Nanobody design review: glucosyltransferase-SI from Streptococcus mutans

The nanobody covers a patch of Streptococcus mutans glucosyltransferase-SI where strands present a valine and two phenylalanines, bordered by loops that offer polar side chains and backbone groups. All structures and outcomes here are model predictions, and none has been tested by experiment.

Target sequence: PNSGNEVRNRFVRNSKGDWFLFDHNGIAVTGARVVNGQRLYFKSNGVQAKGELITERKGRIKYYDPNSGNEVR

Starting nanobody: QVQLQESGGGLVQAGGSLRLSCAASGSSLRIIYSGWYRQAPGKQRELLASIISNGGTDYADSVKDRFTISRDNAKNTVYLQINSLKPEDTAVYYCNSLLMDSSGDVYNYWGQGTQVTVSS

In silico complex, binder last:
């Protein structure tokens, strides 16, 4: 049912406290993703990168903030 | 209402194998993430393996060479194959799953646990 809001992806935590992002069909998001204007990264196991260096496609290395998860440029 | 049913535990000799199952059968909710945990008496619960809806997996270093997590979407079931068992693997094994309904809401459930006992 529509309430006037757009269908949104869901951020959820597992019981260990890791963050994941699932689309409304339940498919886990992996890789680099822009969410609400923020450049985030989800590892191949689904866990959001926070406070880590990530080697992305083509060998680029990026750092993601330990608090926000935003790419630090 | 209980949505997760674990099975496959039991008594096994060191070096043996078991296959644990975690089923959300009888539920319209879909498993989108599962983690297998274990807890030995007097110890903290520890995450051993996880699997997400697109098939990505992760393992604790202590078990990654011996344990394999997999899923069967048609049966709404997640499995943990536990090989080369050692007495120190003796614990209650718990399935923890995130389940999604048709509206996209996500719910967190724990199974009741299944005992694995490894004799030397």
């Amino acid at each position: 049912p529509n309430s006037g809001n757009e269908v949104r992806n869901r951020f959820v935590r597992n019981s260990k406290g890791d963050w994941f992002l699932f689309d409304h069909n339940g498919i886990a998001v992996t890789g680099a993703r822009v969410v609400n204007g923020q450049r985030l990264y989800f590892k191949s196991n689904g866990v959001q990168a926070k406070g880590e260096l990530i080697t992305e496609r083509k060998g680029r290395i990026k750092y993601y903030d330990p608090n926000s998860g935003n790419e630090v440029r | 209402q209980v949505q997760l049913q674990e099975s496959g535990g039991g008594l096994v000799q060191a070096g043996g194998s078991l296959r644990l199952s975690c089923a959300a059968s009888g539920s319209s909710l879909r498993i989108i993430y599962s983690g297998w945990y274990r807890q030995a008496p007097g110890k903290q619960r520890e995450l051993l393996a996880s699997i997400i809806s697109n098939g990505g997996t992760d393992y604790a270093d202590s078990v990654k060479d011996r344990f394999t997590i997999s899923r069967d979407n048609a049966k709404n079931t997640v499995y943990l194959q536990i090989n080369s068992l050692k007495p120190e693997d003796t614990a209650v094994y718990y399935c923890n799953s995130l389940l999604m309904d048709s509206s996209g809401d996500v719910y967190n459930y724990w199974g009741q646990g299944t005992q694995v006992t490894v004799s030397s």

Numbering is sequential along each chain rather than by an antibody scheme, and all mutations are in the binder. At the start, binder Ile32, Tyr33, Ile52, Leu98 and Val106 together cover target Val12, Phe20 and Phe22. Around them, binder Arg30, Ser53, Asp58 and Asn96 hydrogen-bond to the target's loops, and binder Asp105 forms a salt bridge with target Arg10. Each variant is built on and compared with the baseline, the best design so far.

Ser53Arg + Asn108Tyr moves predicted binding in neither direction, and the baseline stays. In CDR2, Arg53 trades serine's hydrogen bonds to the backbone of target Gly26 and Ala28 for packing against Ile27. In CDR3, where asparagine made little contact, Tyr108 lies against target Val12 and Arg13 and bonds to the Arg13 backbone. Gains and losses may offset each other.

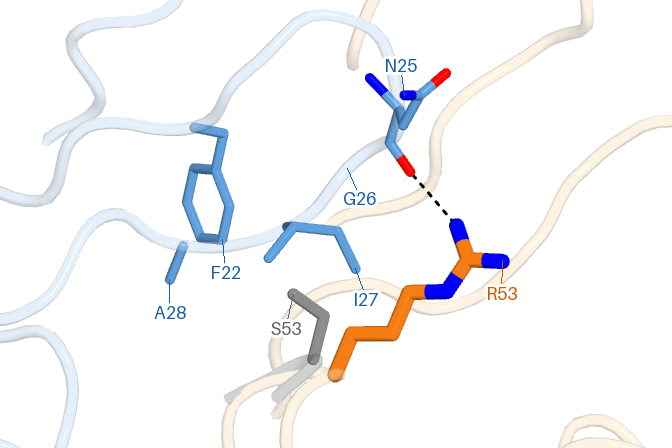
Ser53Arg beside target Gly26, Ile27 and Ala28, with the old side chain gray, the new one orange and target residues blue. Only one of the repeated predictions is pictured each time, with dashes for its possible hydrogen bonds; the text goes by what most predictions agree on, which may be fewer bonds.

Against the baseline, Tyr33Ile + Asp105Tyr is predicted to bind more weakly and is dropped. Tyr33 in CDR1 had rested against target Phe20 and hydrogen-bonded to Asn14, while Asp105 in CDR3 had paired with target Arg10. The variant has no reliable bound structure, and either mutation could be responsible.

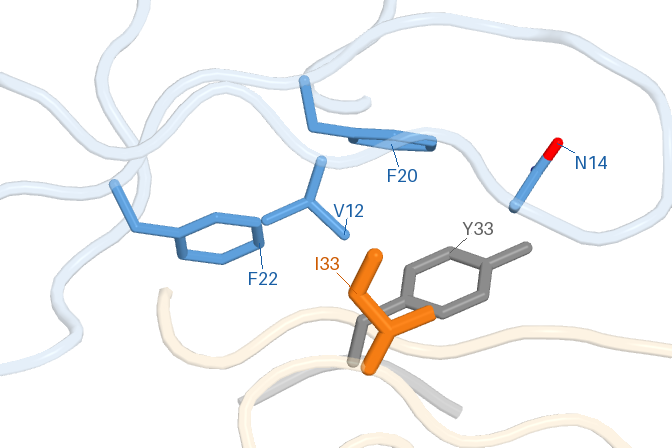
Tyr33Ile with target Val12, Asn14, Phe20 and Phe22.

The computed consequence of Tyr33Asn alone is greatly weakened binding, so tyrosine stays. The variant cannot be placed on the target with confidence. Asparagine can still form hydrogen bonds, but it is short and polar, and probably cannot replace an aromatic ring against target Phe20.

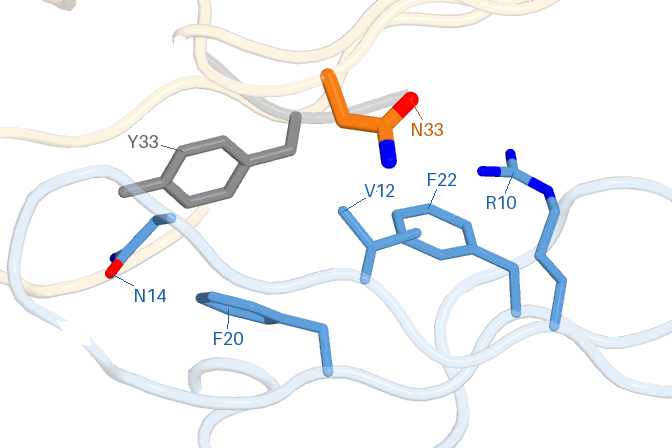
Tyr33Asn near target Asn14, Phe20 and Phe22.

Val106Phe leaves the modelled binder about as sticky as before and is not kept. Valine at this CDR3 position touches target Val12, and phenylalanine extends to Arg10 and Phe22 as well. At target Ser15, binder Tyr37 gains a hydrogen bond while binder Asn96 loses one. Wider coverage here brings no evident benefit.

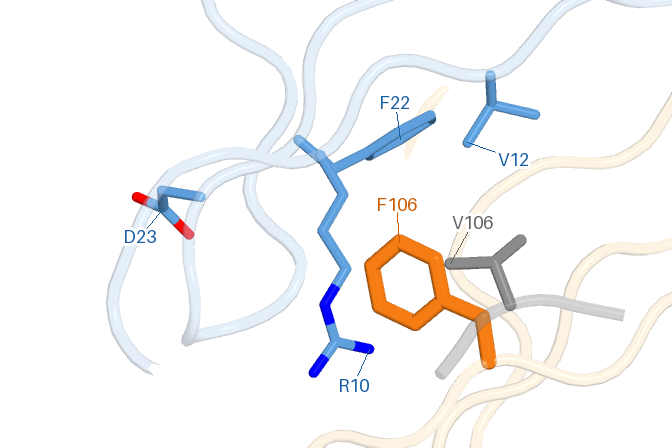
Val106Phe with target Arg10, Val12 and Phe22.

With Tyr33Leu + Ile52Leu + Gly56Tyr, predicted binding is diminished, and the baseline stands. Besides removing the Tyr33 ring, the variant reshapes CDR2, where Ile52 had fitted among target Phe20, Ala28, Asn45 and Gly46, and binder Gly56 had grazed target Ser44. Its placement is uncertain, and the three effects cannot be separated.

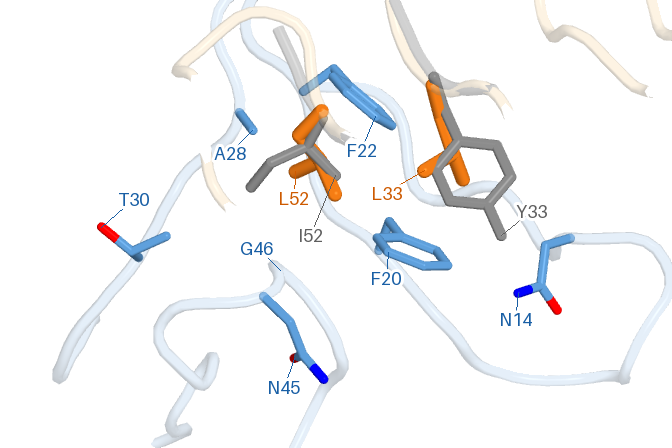
Ile52Leu and Tyr33Leu, overlaid on the earlier design's pose, near target Phe20, Ala28 and Asn45.

Gly56Asn + Asn108Asp is computed to be strongly affinity-enhancing and becomes the baseline. Both positions previously made only glancing contact. Asn56 now hydrogen-bonds to the backbone of target Ser44, and Asp108 to both the backbone and hydroxyl of target Ser15. These short polar groups plausibly secure two separate loops, though neither can be credited alone. Binder Leu98 also gains target Phe22, while binder Tyr33 and Leu47 lose target Asn14 and Lys16, respectively. The tyrosine's hydrogen bond therefore looks dispensable.

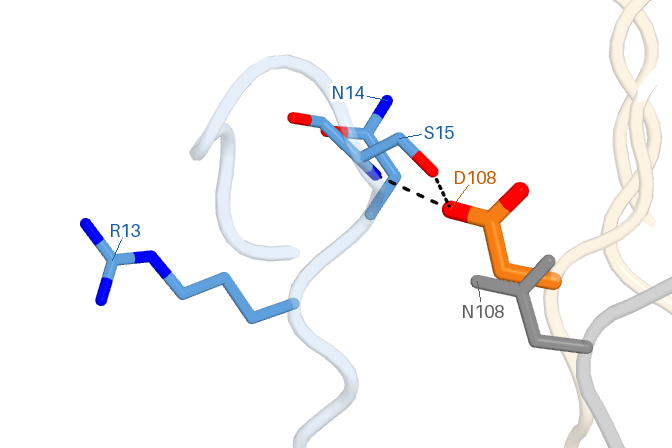
Asn108Asp beside target Arg13, Asn14 and Ser15.

Leu98Pro sends predicted binding sharply downward and is rejected. Leucine in CDR3 had covered target Val12, Asn14 and Phe22, and the variant yields no dependable complex. Proline has less reach and lacks a backbone NH, so it may both uncover the hydrophobic patch and distort CDR3.

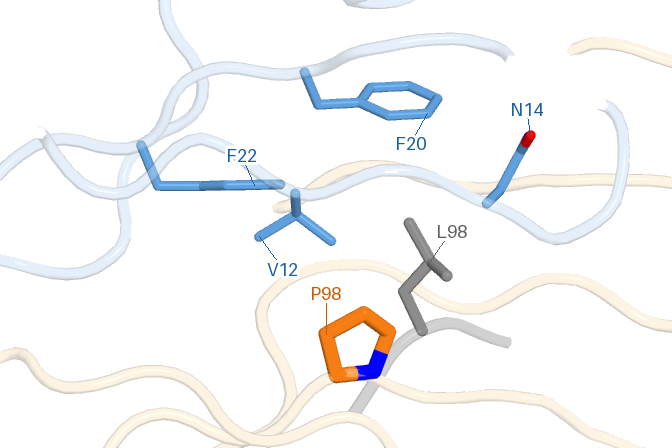
Leu98Pro with target Val12, Asn14, Phe20 and Phe22.

Compared with the baseline, Arg30Lys + Tyr33Asn + Ile52Thr is expected to bind far more weakly and is discarded. Arg30 in CDR1 had bonded to the target Asn25 backbone, while the other two positions supplied packing. The new contacts are uncertain. Tyr33Asn was damaging alone and could explain the loss, so little is learned about its companions.

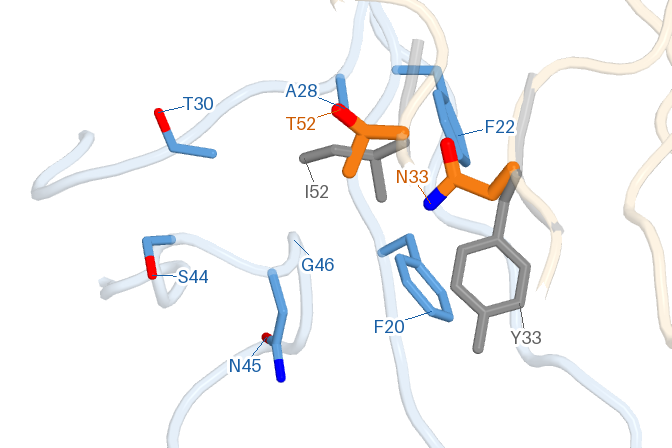
Ile52Thr and Tyr33Asn, overlaid on the earlier design's pose, near target Phe20, Ala28 and Asn45.

Asn96His results in much weaker modelled binding, so asparagine stays. This CDR3 residue only skims target Asn14 and Ser15 in the baseline. Histidine presses against the first and hydrogen-bonds to the second, but binder Trp110 in the framework loses its packing against target Ser15. The ring may crowd an already well-fitted site.

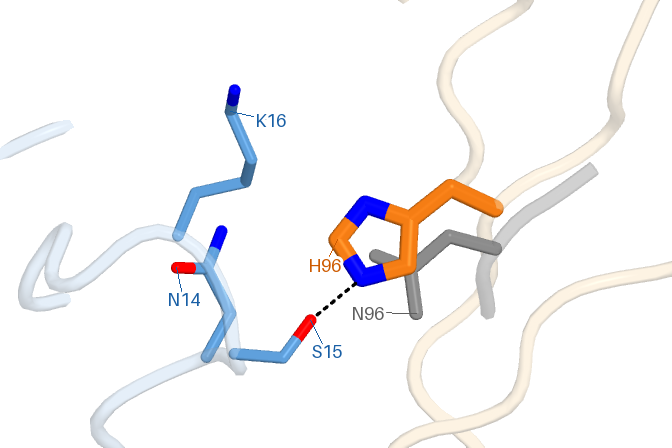
Asn96His beside target Asn14, Ser15 and Lys16.

Ile52Tyr + Leu98His is predicted to make the binder far less sticky and is set aside. Ile52 had sat against target Ala28, Asn45 and Gly46, and binder Leu98 over the target's strands. No trustworthy arrangement emerges for the variant. Excess bulk at 52 and polarity at 98 are both plausible causes.

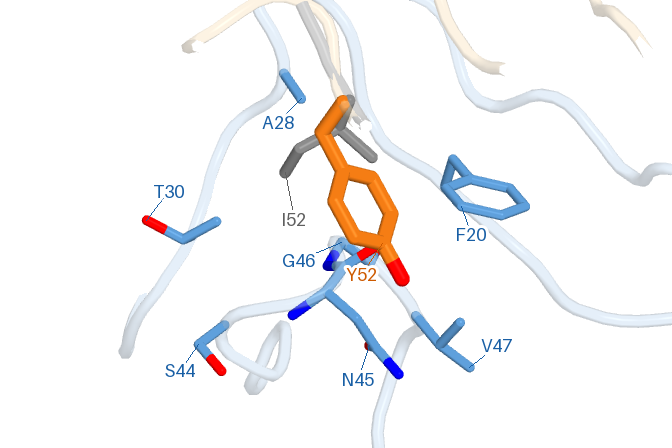
Ile52Tyr, overlaid on the earlier design's pose, among target Phe20, Ala28, Asn45 and Gly46.

In the presence of Asn54Gln, computed binding is enhanced, and this variant becomes the baseline. Asparagine in CDR2 hardly reached target Ile27, Ala28 and Thr30. Glutamine, one methylene longer, hydrogen-bonds to the target Ala28 backbone as binder Ser53 gives up its own bond there, and framework Leu47 regains target Lys16. The extra reach may let the whole interface settle more comfortably.

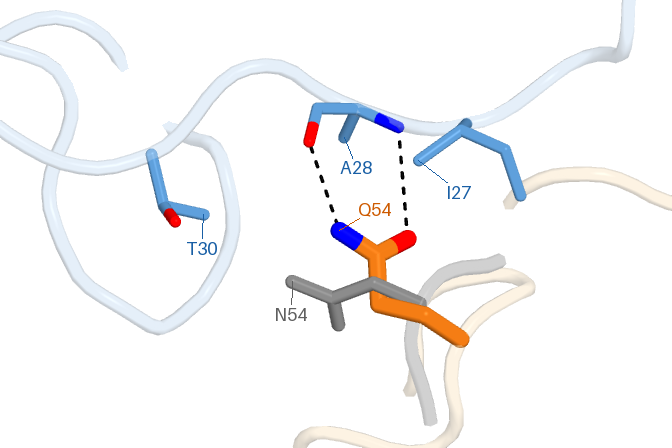
Asn54Gln with target Ile27, Ala28 and Thr30.

Tyr33Ala + Ile52Leu is modelled as affinity-reducing and is not carried forward. Alanine gives up target Phe20 and merely brushes Phe22, while leucine retains target Ala28 and Asn45. Binder Leu47 and Trp110 also lose packing. The missing ring is the most visible change, but leucine may contribute.

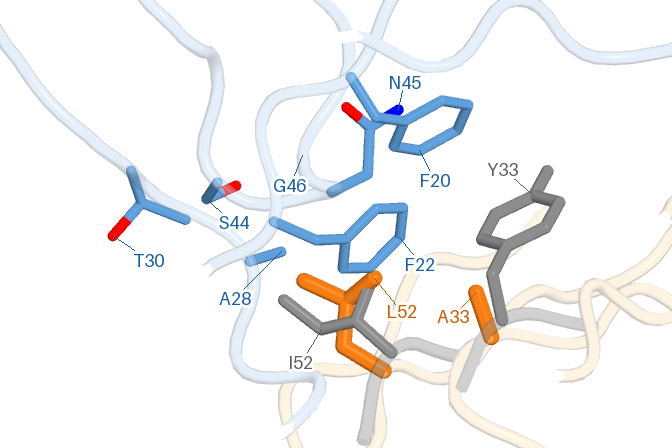
Ile52Leu and Tyr33Ala near target Phe20, Phe22, Ala28 and Asn45.

For Leu98His + Asp105Leu, the predicted direction of binding is steeply downward, and the baseline holds. Leu98 had spanned target Val12, Asn14, Phe20 and Phe22, of which histidine keeps only Val12. Binder Leu105 cannot form the salt bridge with target Arg10, and binder Asp108 and Trp110 lose their hydrogen bonds to target Ser15. The disturbance thus extends beyond the mutated sites.

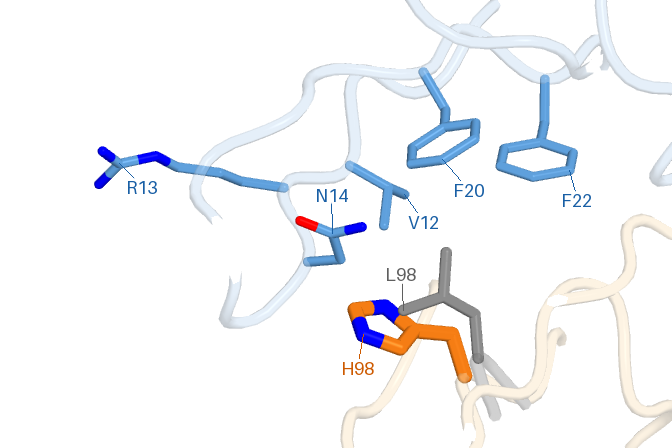
Leu98His with target Val12, Asn14, Phe20 and Phe22.

Relative to the baseline, Ile52His + Gln54Arg is computed to bind much more weakly and is dropped. It replaces both the isoleucine lying against target Ala28 and Asn45 and the glutamine bonded to the Ala28 backbone. Two bulkier polar residues may not fit here, though the bound geometry is too uncertain to tell.

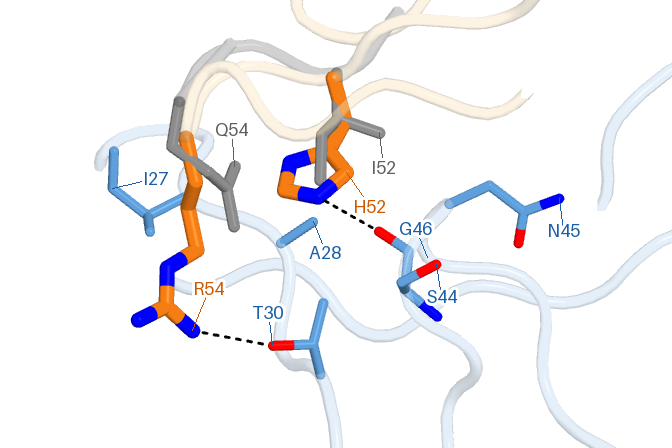
Ile52His and Gln54Arg near target Ile27, Ala28 and Asn45.

The expected consequence of Ile52Leu + Gln54Asn is a large loss of binding, and neither mutation is kept. Returning to asparagine removes the bond to the target Ala28 backbone, undoing an earlier gain. Leucine touches more of the target than isoleucine did, adding Phe20 and Gly46, yet binder Leu47 and Trp110 lose packing, as they did with Tyr33Ala + Ile52Leu. Leucine's shape may shift how the binder sits.

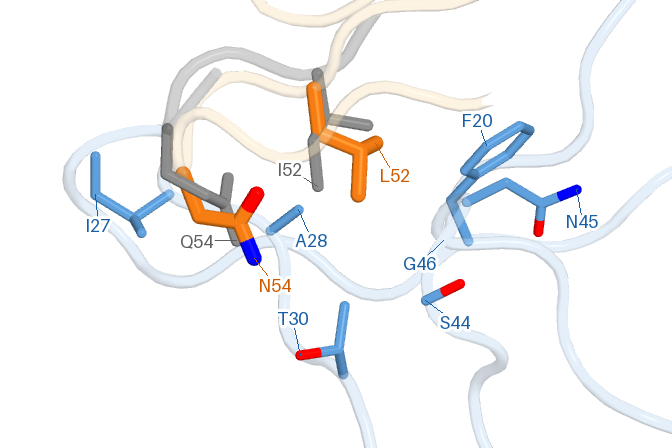
Ile52Leu and Gln54Asn with target Phe20, Ala28, Asn45 and Gly46.

Tyr33Val + Leu98Tyr renders the modelled binder far less sticky, and the baseline is unchanged. Both original residues had touched target Phe20, with binder Leu98 also covering target Val12, Asn14 and Phe22. The variant gives no credible bound structure. A ring added at 98 apparently does not make up for the one removed at 33, although the loss cannot be assigned to either mutation.

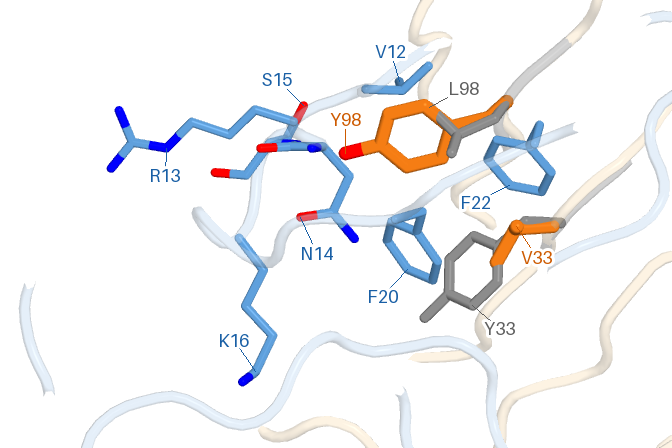
Leu98Tyr and Tyr33Val, overlaid on the earlier design's pose, near target Val12, Asn14, Phe20 and Phe22.

In the presence of Ile52Thr, predicted binding appears essentially unaffected, so the baseline keeps isoleucine. Threonine holds target Ala28 but lets go of Asn45, while binder Tyr33 and Gln54 pick up target Phe22 and Ile27, respectively. Like isoleucine, threonine branches at its beta carbon, which suggests that compact shape matters more here than hydrophobicity alone.

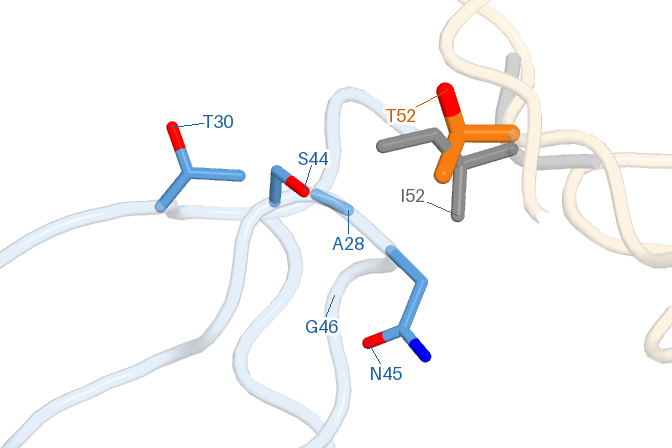
Ile52Thr among target Ala28, Thr30, Asn45 and Gly46.

Ile52Met is computed to be strongly affinity-reducing and is rejected. Methionine keeps target Asn45 but leaves Ala28, the reverse of threonine. Binder Asn56 also loses its bond to the target Ser44 backbone, and binder Leu47 comes away from target Lys16. The longer, unbranched chain may displace this part of CDR2 even though it remains hydrophobic.

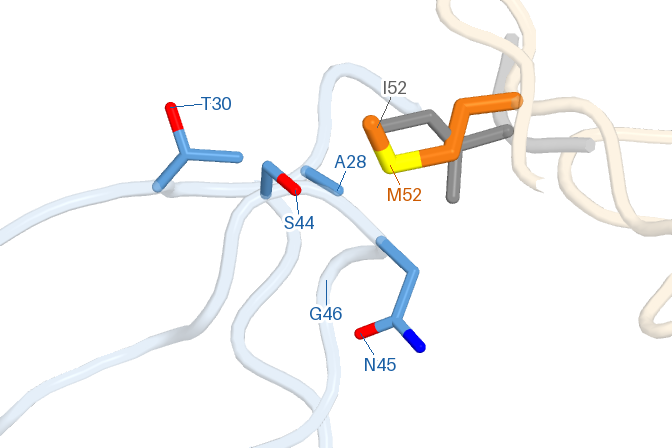
Ile52Met with target Ala28, Ser44, Asn45 and Gly46.

Ser53Lys + Gly104Ala + Asp105Gly moves predicted binding upward and becomes the baseline. Where serine bonded to the target Gly26 backbone, Lys53 lies along target Gly26 and Ile27 and bonds to the Asn25 backbone. In CDR3, Ala104 keeps glycine's backbone hydrogen bond to target Arg10 and adds packing against target His24. Binder Gly105 gives up the salt bridge and scarcely meets target Arg10. The new packing may account for the gain, but no mutation is isolated; the salt bridge, at least, seems unnecessary in this combination.

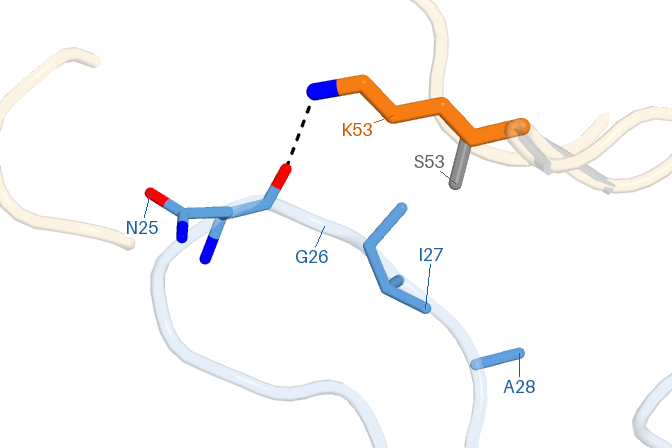
Ser53Lys beside target Asn25, Gly26, Ile27 and Ala28.

This last baseline is the best design overall, carrying Ser53Lys + Asn54Gln + Gly56Asn + Gly104Ala + Asp105Gly + Asn108Asp. It is predicted to bind far better than the starting nanobody, and its interface is modelled with confidence.

Final nanobody: QVQLQESGGGLVQAGGSLRLSCAASGSSLRIIYSGWYRQAPGKQRELLASIIKQGNTDYADSVKDRFTISRDNAKNTVYLQINSLKPEDTAVYYCNSLLMDSSAGVYDYWGQGTQVTVSS

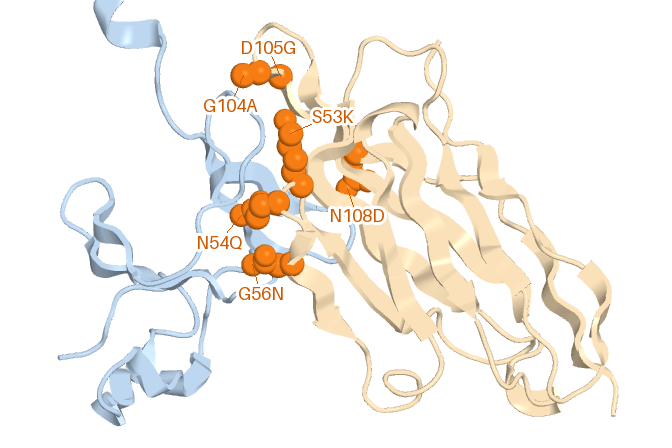
The whole final complex, with the target pale blue, the binder pale orange and the side chains that differ from the start shown as orange spheres.

The predictions favor keeping the hydrophobic center intact: tyrosine at binder 33 against target Phe20, and leucine at 98 across target Val12, Asn14, Phe20 and Phe22, flanked by binder Ile32 and Val106. Position 52 appears to need a compact, beta-branched side chain against target Ala28, either isoleucine or threonine.

The predicted gains lie around that center, in side chains that hydrogen-bond to the target's loop backbones. Glutamine at 54, reaching target Ala28, is supported on its own. Asparagine at 56 for target Ser44 and aspartate at 108 for target Ser15 are favored as a pair, and lysine at 53 for target Asn25 together with alanine at 104 and glycine at 105.

The predictions argue against small or aliphatic residues at 33, proline at 98, methionine at 52 and histidine at 96. Rings at 52 or 98 and leucine at 52 also look unfavorable, though these, like most replacements at 33, appear only alongside other mutations. Added contact at one position is not enough, and the favored designs make it while preserving the central packing and the hold on target Ser15.